Scientist: The target is an HTH LytTR-type domain-containing protein from Eubacteriales, possibly just one domain of it: MGECKLLIKENEGILVCGNSTRVARIRVRDINYISCDNRIITIHTDGFQDSFYGKIGEVYNVLKGYGFEYVNESEIVNIMKIRKMHTNYVVLHEETELICSKTCKHRVRELMWN

The starting design is an 80-residue minibinder: QDEEVEEIAFISIRFLRRRIRRVRARKRREGAGSARVRRERRRLRVMYESFLEIAERIRRRHGSAYDFLFDAIEREYEAV

Folding the sequences together gives this model.
């Protein structure tokens, strides 16, 4: 099972993740957040999840221009999906709560307030 | 009660409005034909589409109470 390659079809707003044996096409606007656990990346949307072997930093690199930012070392949030920000966590519109590290809180708050 | 809606609109709208302003400023500096400006407009469209879905959720819960704000954002986006 090989590492998936990532690209954005910018005219379509589609994240493509695939290798020689699989391909997933995910609308960027549907992505709520991304998580990484033991080098398995999971793309979270309202209706489904897609998981693949990879590095979260590579996911960040292709998505950061679309309003995605780390909330902690293992999770990246779509800022357009944040409903509420608390002291130590954010709440998304679909009610997921993500821990927001002290370092990442300042970065995310700066994007929202300034 | 309405705290939830107010926070949603503020967070998403502030972020989106800043991105709109940034793309407009870059268009002024580099021109509409710049590869960077075209790329940023495509990315902005994706974020605007996310905003439209969020606005629809708010309308289902609160009717037209925030349409003045959504209309302002639409006008700003269309000027890009």
């Amino acid at each position: 099972m090989g590492e998936c390659k990532l690209l954005i079809k910018e005219n379509e707003g589609i994240l493509v993740c695939g290798n020689s044996t699989r391909v997933a096409r995910i609308r960027v606007r549907d992505i709520n957040y991304i998580s990484c656990d033991n080098r398995i990346i999971t793309i979270h949307t309202d209706g489904f999840q897609d998981s693949f072997y990879g590095k979260i930093g590579e996911v960040y690199n292709v998505l950061k221009g679309y309003g995605f930012e780390y909330v902690n070392e293992s999770e990246i949030v779509n800022i357009m999906k944040i409903r509420k920000m608390h002291t130590n966590y954010v709440v998304l519109h679909e009610e997921t709560e993500l821990i927001c590290s002290k370092t990442c809180k300042h970065r995310v708050r700066e994007l929202m307030w300034n | 009660q309405d705290e939830e809606v107010e926070e949603i609109a503020f967070i998403s709208i502030r972020f989106l409005r800043r991105r709109i302003r940034r793309v407009r400023a870059r268009k002024r500096r580099e021109g509409a034909g710049s590869a960077r400006v075209r790329r940023e407009r495509r990315r902005l469209r994706v974020m605007y589409e996310s905003f439209l879905e969020i606005a629809e959720r708010i309308r289902r819960r609160h009717g037209s109470a925030y349409d003045f704000l959504f209309d302002a954002i639409e006008r700003e986006y269309e000027a890009v």

Where do they meet?

Colleague: The binder's first two helices lie across target residues I79 to K84, G65 to G67 and L111 to N114, and reach E10, N11, V28 and R29. Every structure and binding outcome here is computed, not measured.

Scientist: What does S50L do to the starting design?

Colleague: Predicted binding is stronger. In helix 2, serine already touches target M80, and leucine reaches K81 as well. The larger nonpolar side chain probably fits better against methionine and the lysine's carbon stem. This becomes the baseline, the best design so far.

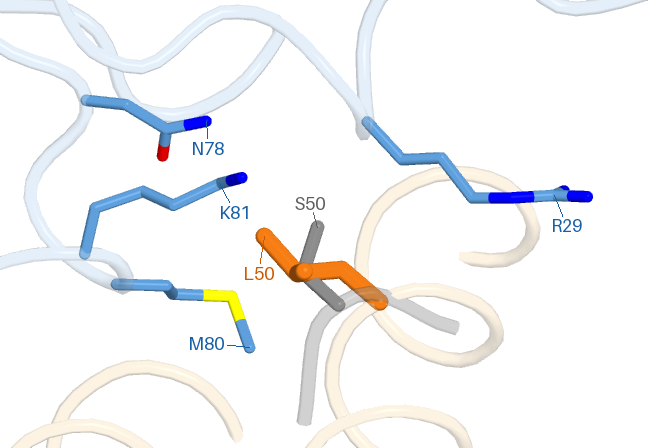
S50L near target R29, N78, M80 and K81, with the old side chain gray, the new one orange and target residues blue. Only one of the repeated predictions is pictured each time, with dashes for its possible hydrogen bonds; only those that persist from model to model count as bonds in the text.

Scientist: And R14K+F15H+R45F?

Colleague: Predicted affinity decreases sharply, and the complex cannot be placed reliably. In the baseline, binder R14 hydrogen-bonds to the backbone of target M112 and W113, while F15 nestles against G67, I79, M80 and L111. Polar histidine may suit that greasy patch poorly, but this step cannot separate the substitutions.

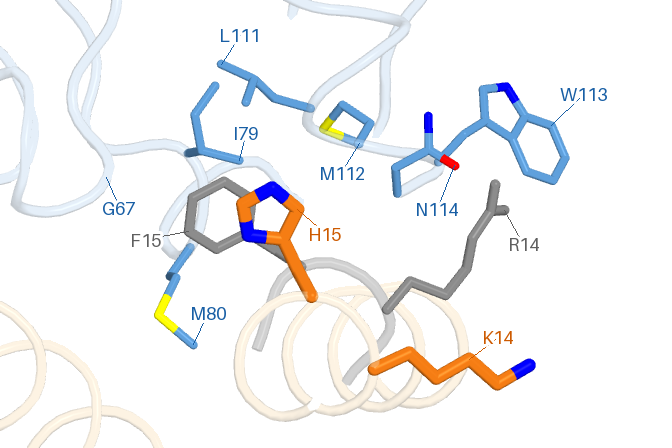
F15H and R14K near target I79, M80, L111 and W113.

Scientist: How does E7R+I11L+R14K fare?

Colleague: It scores far below the baseline. Along helix 1, position 7 leaves target K84, position 11 trades I82, R83 and M112 for W113, and K14 loses arginine's backbone hydrogen bonds. The helix seems to sit differently, and we keep none of these.

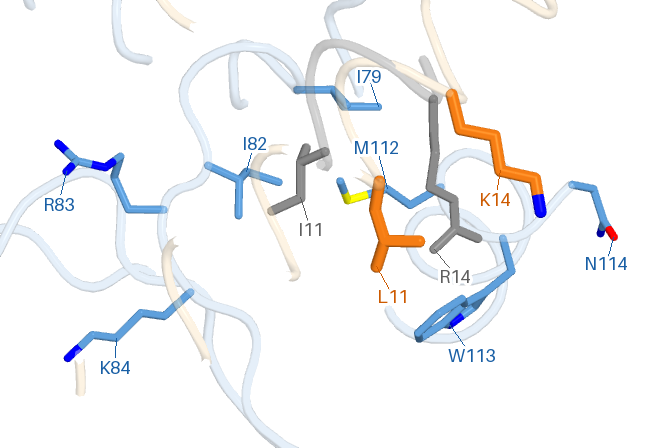
I11L and R14K near target I82, R83, M112 and W113.

Scientist: What about S12A?

Colleague: Predicted binding is essentially unchanged. Either small side chain rests against target M80, so the hydroxyl appears dispensable. The baseline stays.

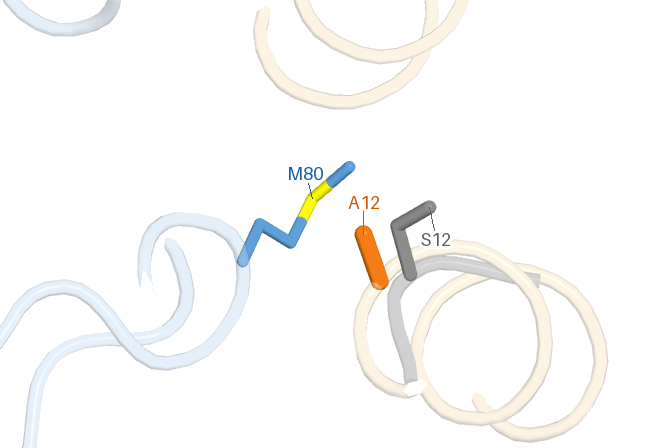
S12A beside target M80.

Scientist: And I8Q+S12A+R43Q?

Colleague: That outperforms the baseline in silico and replaces it. Binder Q8 keeps isoleucine's contact with target R83, and its amide adds a hydrogen bond to the M80 backbone. Q43 still lies against target G65 and Y66 but gives up the salt bridge to E10. Since S12A alone is neutral, the glutamines are the likelier contributors.

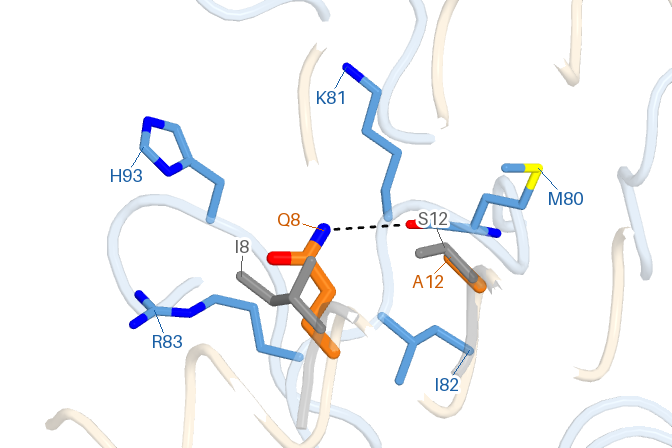
I8Q and S12A near target M80, K81, I82 and R83.

Scientist: What happens with E4Q+R14A+R39K?

Colleague: It scores about level, so the baseline stands. Position 4 loses its salt bridge to target R83 but also sheds a charge close to the acidic E95. A14 touches target M112 without arginine's hydrogen bond or W113 contact, while K39 pairs with target E10. Gains and losses may cancel.

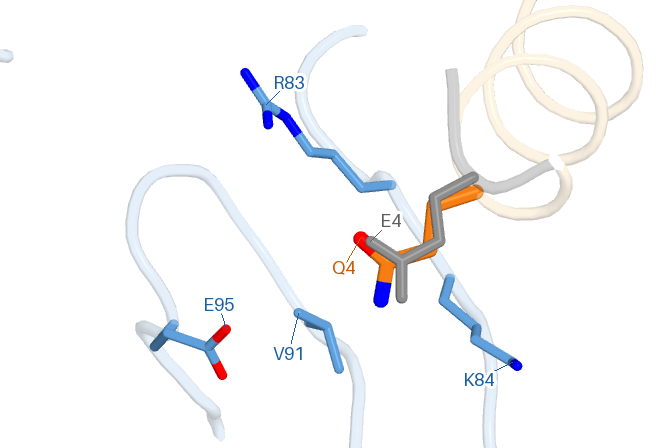
E4Q near target R83, K84, V91 and E95.

Scientist: And E4Q alone?

Colleague: Predicted affinity increases, giving a new baseline. Glutamine lies against target R83, and binder R39 gains a salt bridge to target E10. Relieving repulsion from target E95 plausibly outweighs the lost pairing with R83. It also suggests that R14A and R39K together offset this benefit in the previous step.

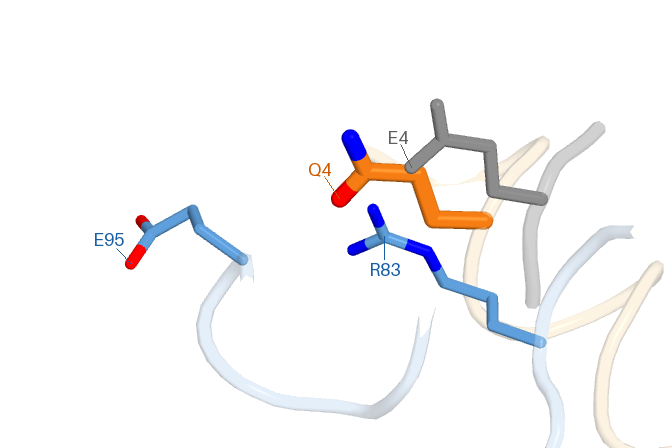
E4Q with target R83 and E95.

Scientist: What comes of F10L+R19S+I54D?

Colleague: Predicted binding is much weaker, so we drop it. Binder position 10 has no lasting target contact either way, and S19 loses arginine's hydrogen bond to the target G65 backbone. D54 gains a salt bridge to target R29, but puts a charge where isoleucine grazed M80. A new salt bridge evidently does not guarantee a better prediction.

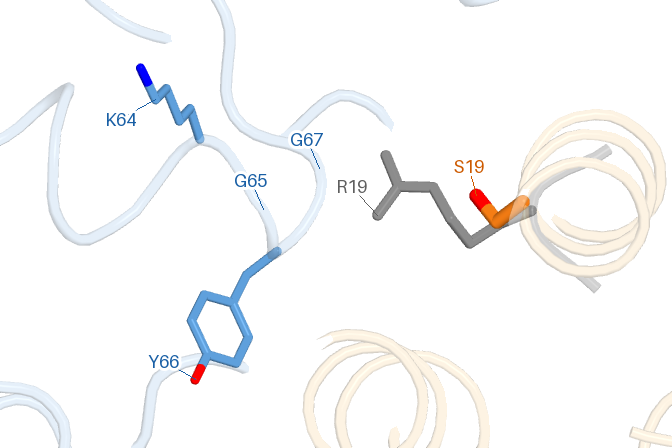
R19S near target K64, G65, Y66 and G67.

Scientist: What does E49K do?

Colleague: It underperforms badly in silico, with no dependable binding arrangement. Binder E49, on helix 2, forms a salt bridge with target R29. Lysine presumably turns that attraction into repulsion.

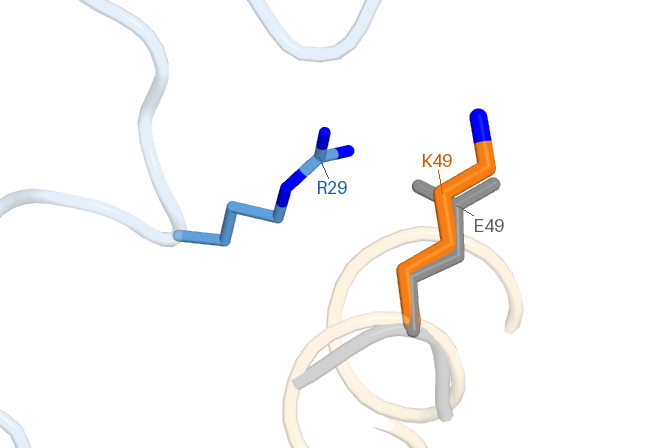
E49K beside target R29.

Scientist: And E49T?

Colleague: Predicted affinity decreases, though less severely. Threonine touches target R29 but cannot pair with its charge. The order of glutamate, then threonine, then lysine fits a preference for negative charge here, and E49 stays.

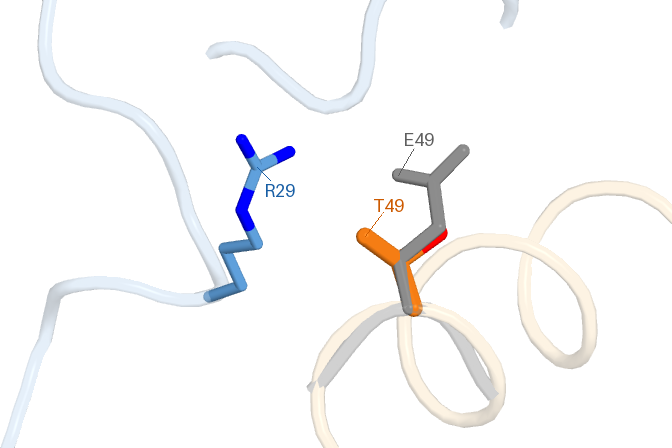
E49T beside target R29.

Scientist: How about F10L+F15W+R45A?

Colleague: It scores well below the baseline, a large loss. Binder W15 retains target G67, I79 and L111 but loses M80, and A45 loses the hydrogen bond to the target N11 backbone. L10 again makes no lasting contact. Tryptophan may be too bulky, though the other substitutions could contribute.

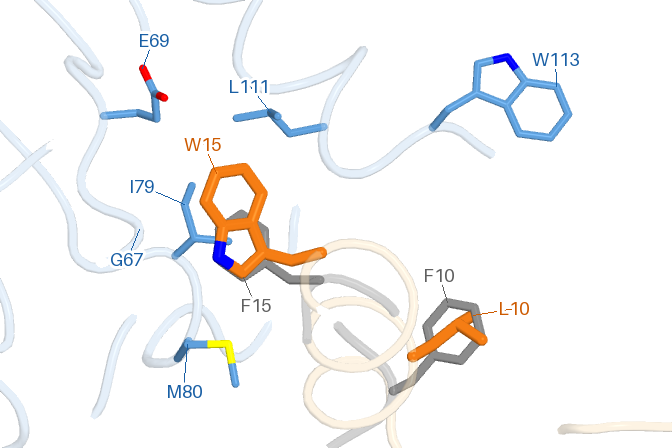
F15W and F10L near target G67, I79, M80, L111 and W113.

Scientist: And R18Q+Q43L+R45T?

Colleague: Predicted binding is far weaker, and the binder's placement is uncertain. The baseline's R18 and R45 hydrogen-bond to the backbone at target N114 and N11, respectively, and Q43 lies against G65 and Y66. Shorter replacements for the arginines may fail to reach, but no single cause is isolated.

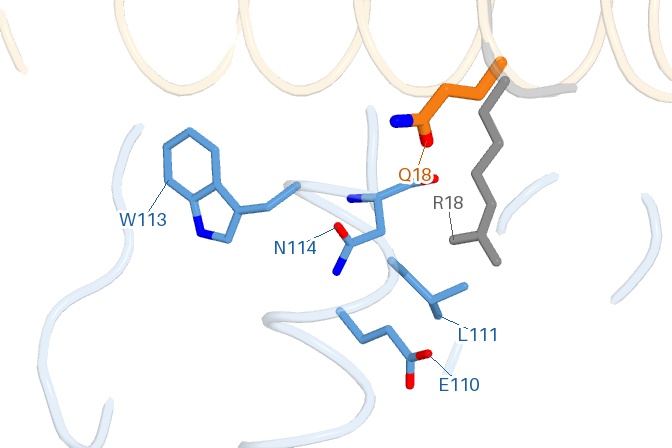
R18Q, laid onto the earlier design's pose, near target E110, L111, W113 and N114.

Scientist: What about R14I+R18Y+R19D?

Colleague: Predicted affinity decreases steeply, again without a trustworthy model of the complex. These helix 1 arginines hydrogen-bond to the backbone of target W113, N114 and G65, respectively. Backbone carbonyls welcome long hydrogen-bond donors, so removing them all probably costs too much. The baseline holds.

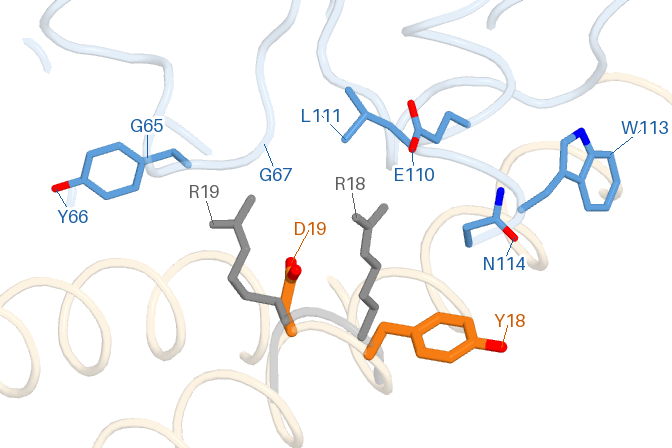
R18Y and R19D, laid onto the earlier design's pose, near target G65, Y66, E110 and N114.

Scientist: What is the result of F10R+R24A+I73L?

Colleague: It scores above the baseline and is carried forward. None of these positions, in helices 1 and 3, touches the target consistently before or after. Elsewhere, binder Q8 gains a hydrogen bond to target R83, R18 gains one to the E110 backbone, and V46 reaches G13. The effect may be indirect; the contacts do not reveal how it arises.

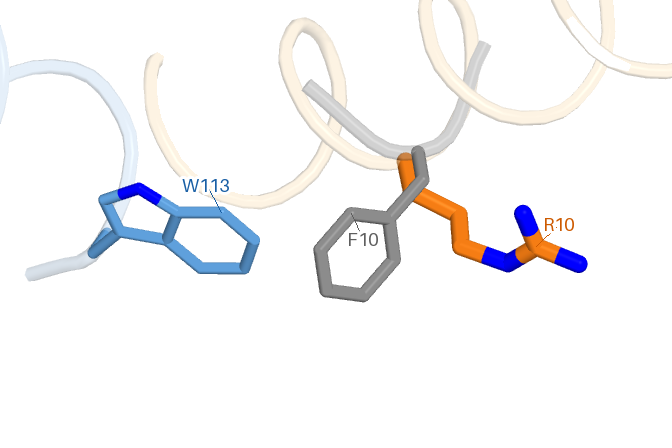
F10R near target W113.

Scientist: And Q1N+V5A+R19Q?

Colleague: Predicted affinity holds roughly steady, as does the baseline. Binder positions 1 and 5 only brush the target to begin with. Q19 loses the hydrogen bond to target G65, so that bond appears expendable here, which cautions against blaming position 19 alone for earlier losses.

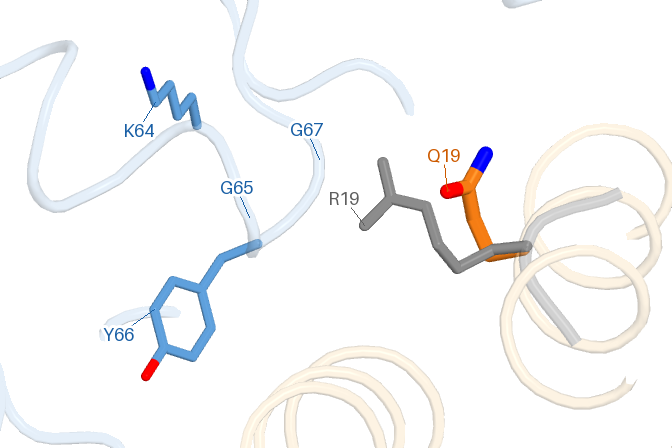
R19Q near target K64, G65, Y66 and G67.

Scientist: How does Q1N+R28A+A65R compare?

Colleague: It scores about the same and is not adopted. Binder Q1 only grazes target R83, and none of the new side chains makes a lasting target contact, which fits the flat result.

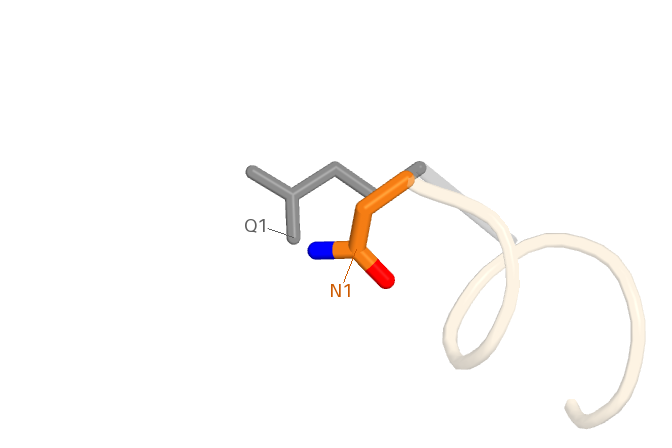
Q1N, with no target residue close enough to be drawn.

Scientist: And F15Y+L16Y+V46I?

Colleague: It underperforms in silico by a wide margin. Binder Y15 loses target M80, as tryptophan did. Y16 keeps leucine's M80 contact, and I46 adds target E10 to valine's G13, V28 and Y66. Extra bulk or hydroxyls may disturb the nonpolar packing, though the contacts cannot say which substitution is responsible.

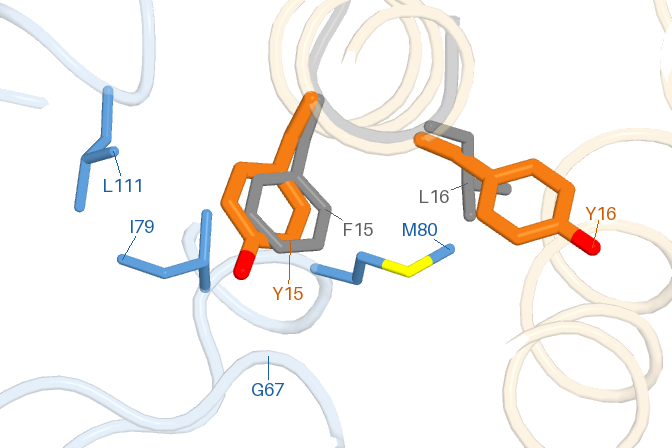
F15Y and L16Y near target G67, I79, M80 and L111.

Scientist: Which design comes out best overall?

Colleague: The one carrying E4Q+I8Q+F10R+S12A+R24A+R43Q+S50L+I73L. Its predicted binding is much stronger than the starting design's, and its interface is modelled with confidence.

Its sequence is: QDEQVEEQARIAIRFLRRRIRRVAARKRREGAGSARVRRERRQLRVMYELFLEIAERIRRRHGSAYDFLFDALEREYEAV

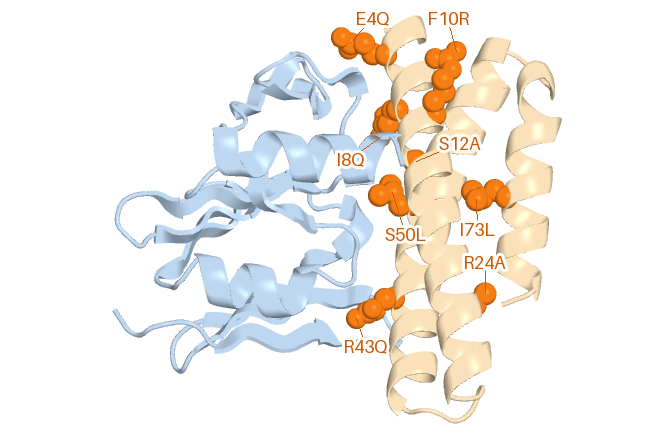
The final complex, with the target pale blue, the binder pale orange and side chains that differ from the start as orange spheres.

Scientist: So what does this target want from a binder?

Colleague: The predictions favor nonpolar packing around target M80, supplied by binder F15, L16, M47 and L50 beside a small residue at 12. Binder I11 covers target I82 and M112, and V46 covers V28 and Y66. The clearest evidence, from single substitutions, supports leucine at 50, an acid at 49 facing target R29, and neutral glutamine at 4 near target R83 and E95.

Around the rim, they favor hydrogen-bond donors that reach the target backbone: Q8 and the arginines at 14, 18 and 45. That evidence comes from combined substitutions, and R14 and R19 can each be replaced in some combinations without a net loss.

Above all, they argue against a positive charge at 49. More tentatively, avoid a larger or more polar ring at 15, an acid at 54, and removing several rim arginines together.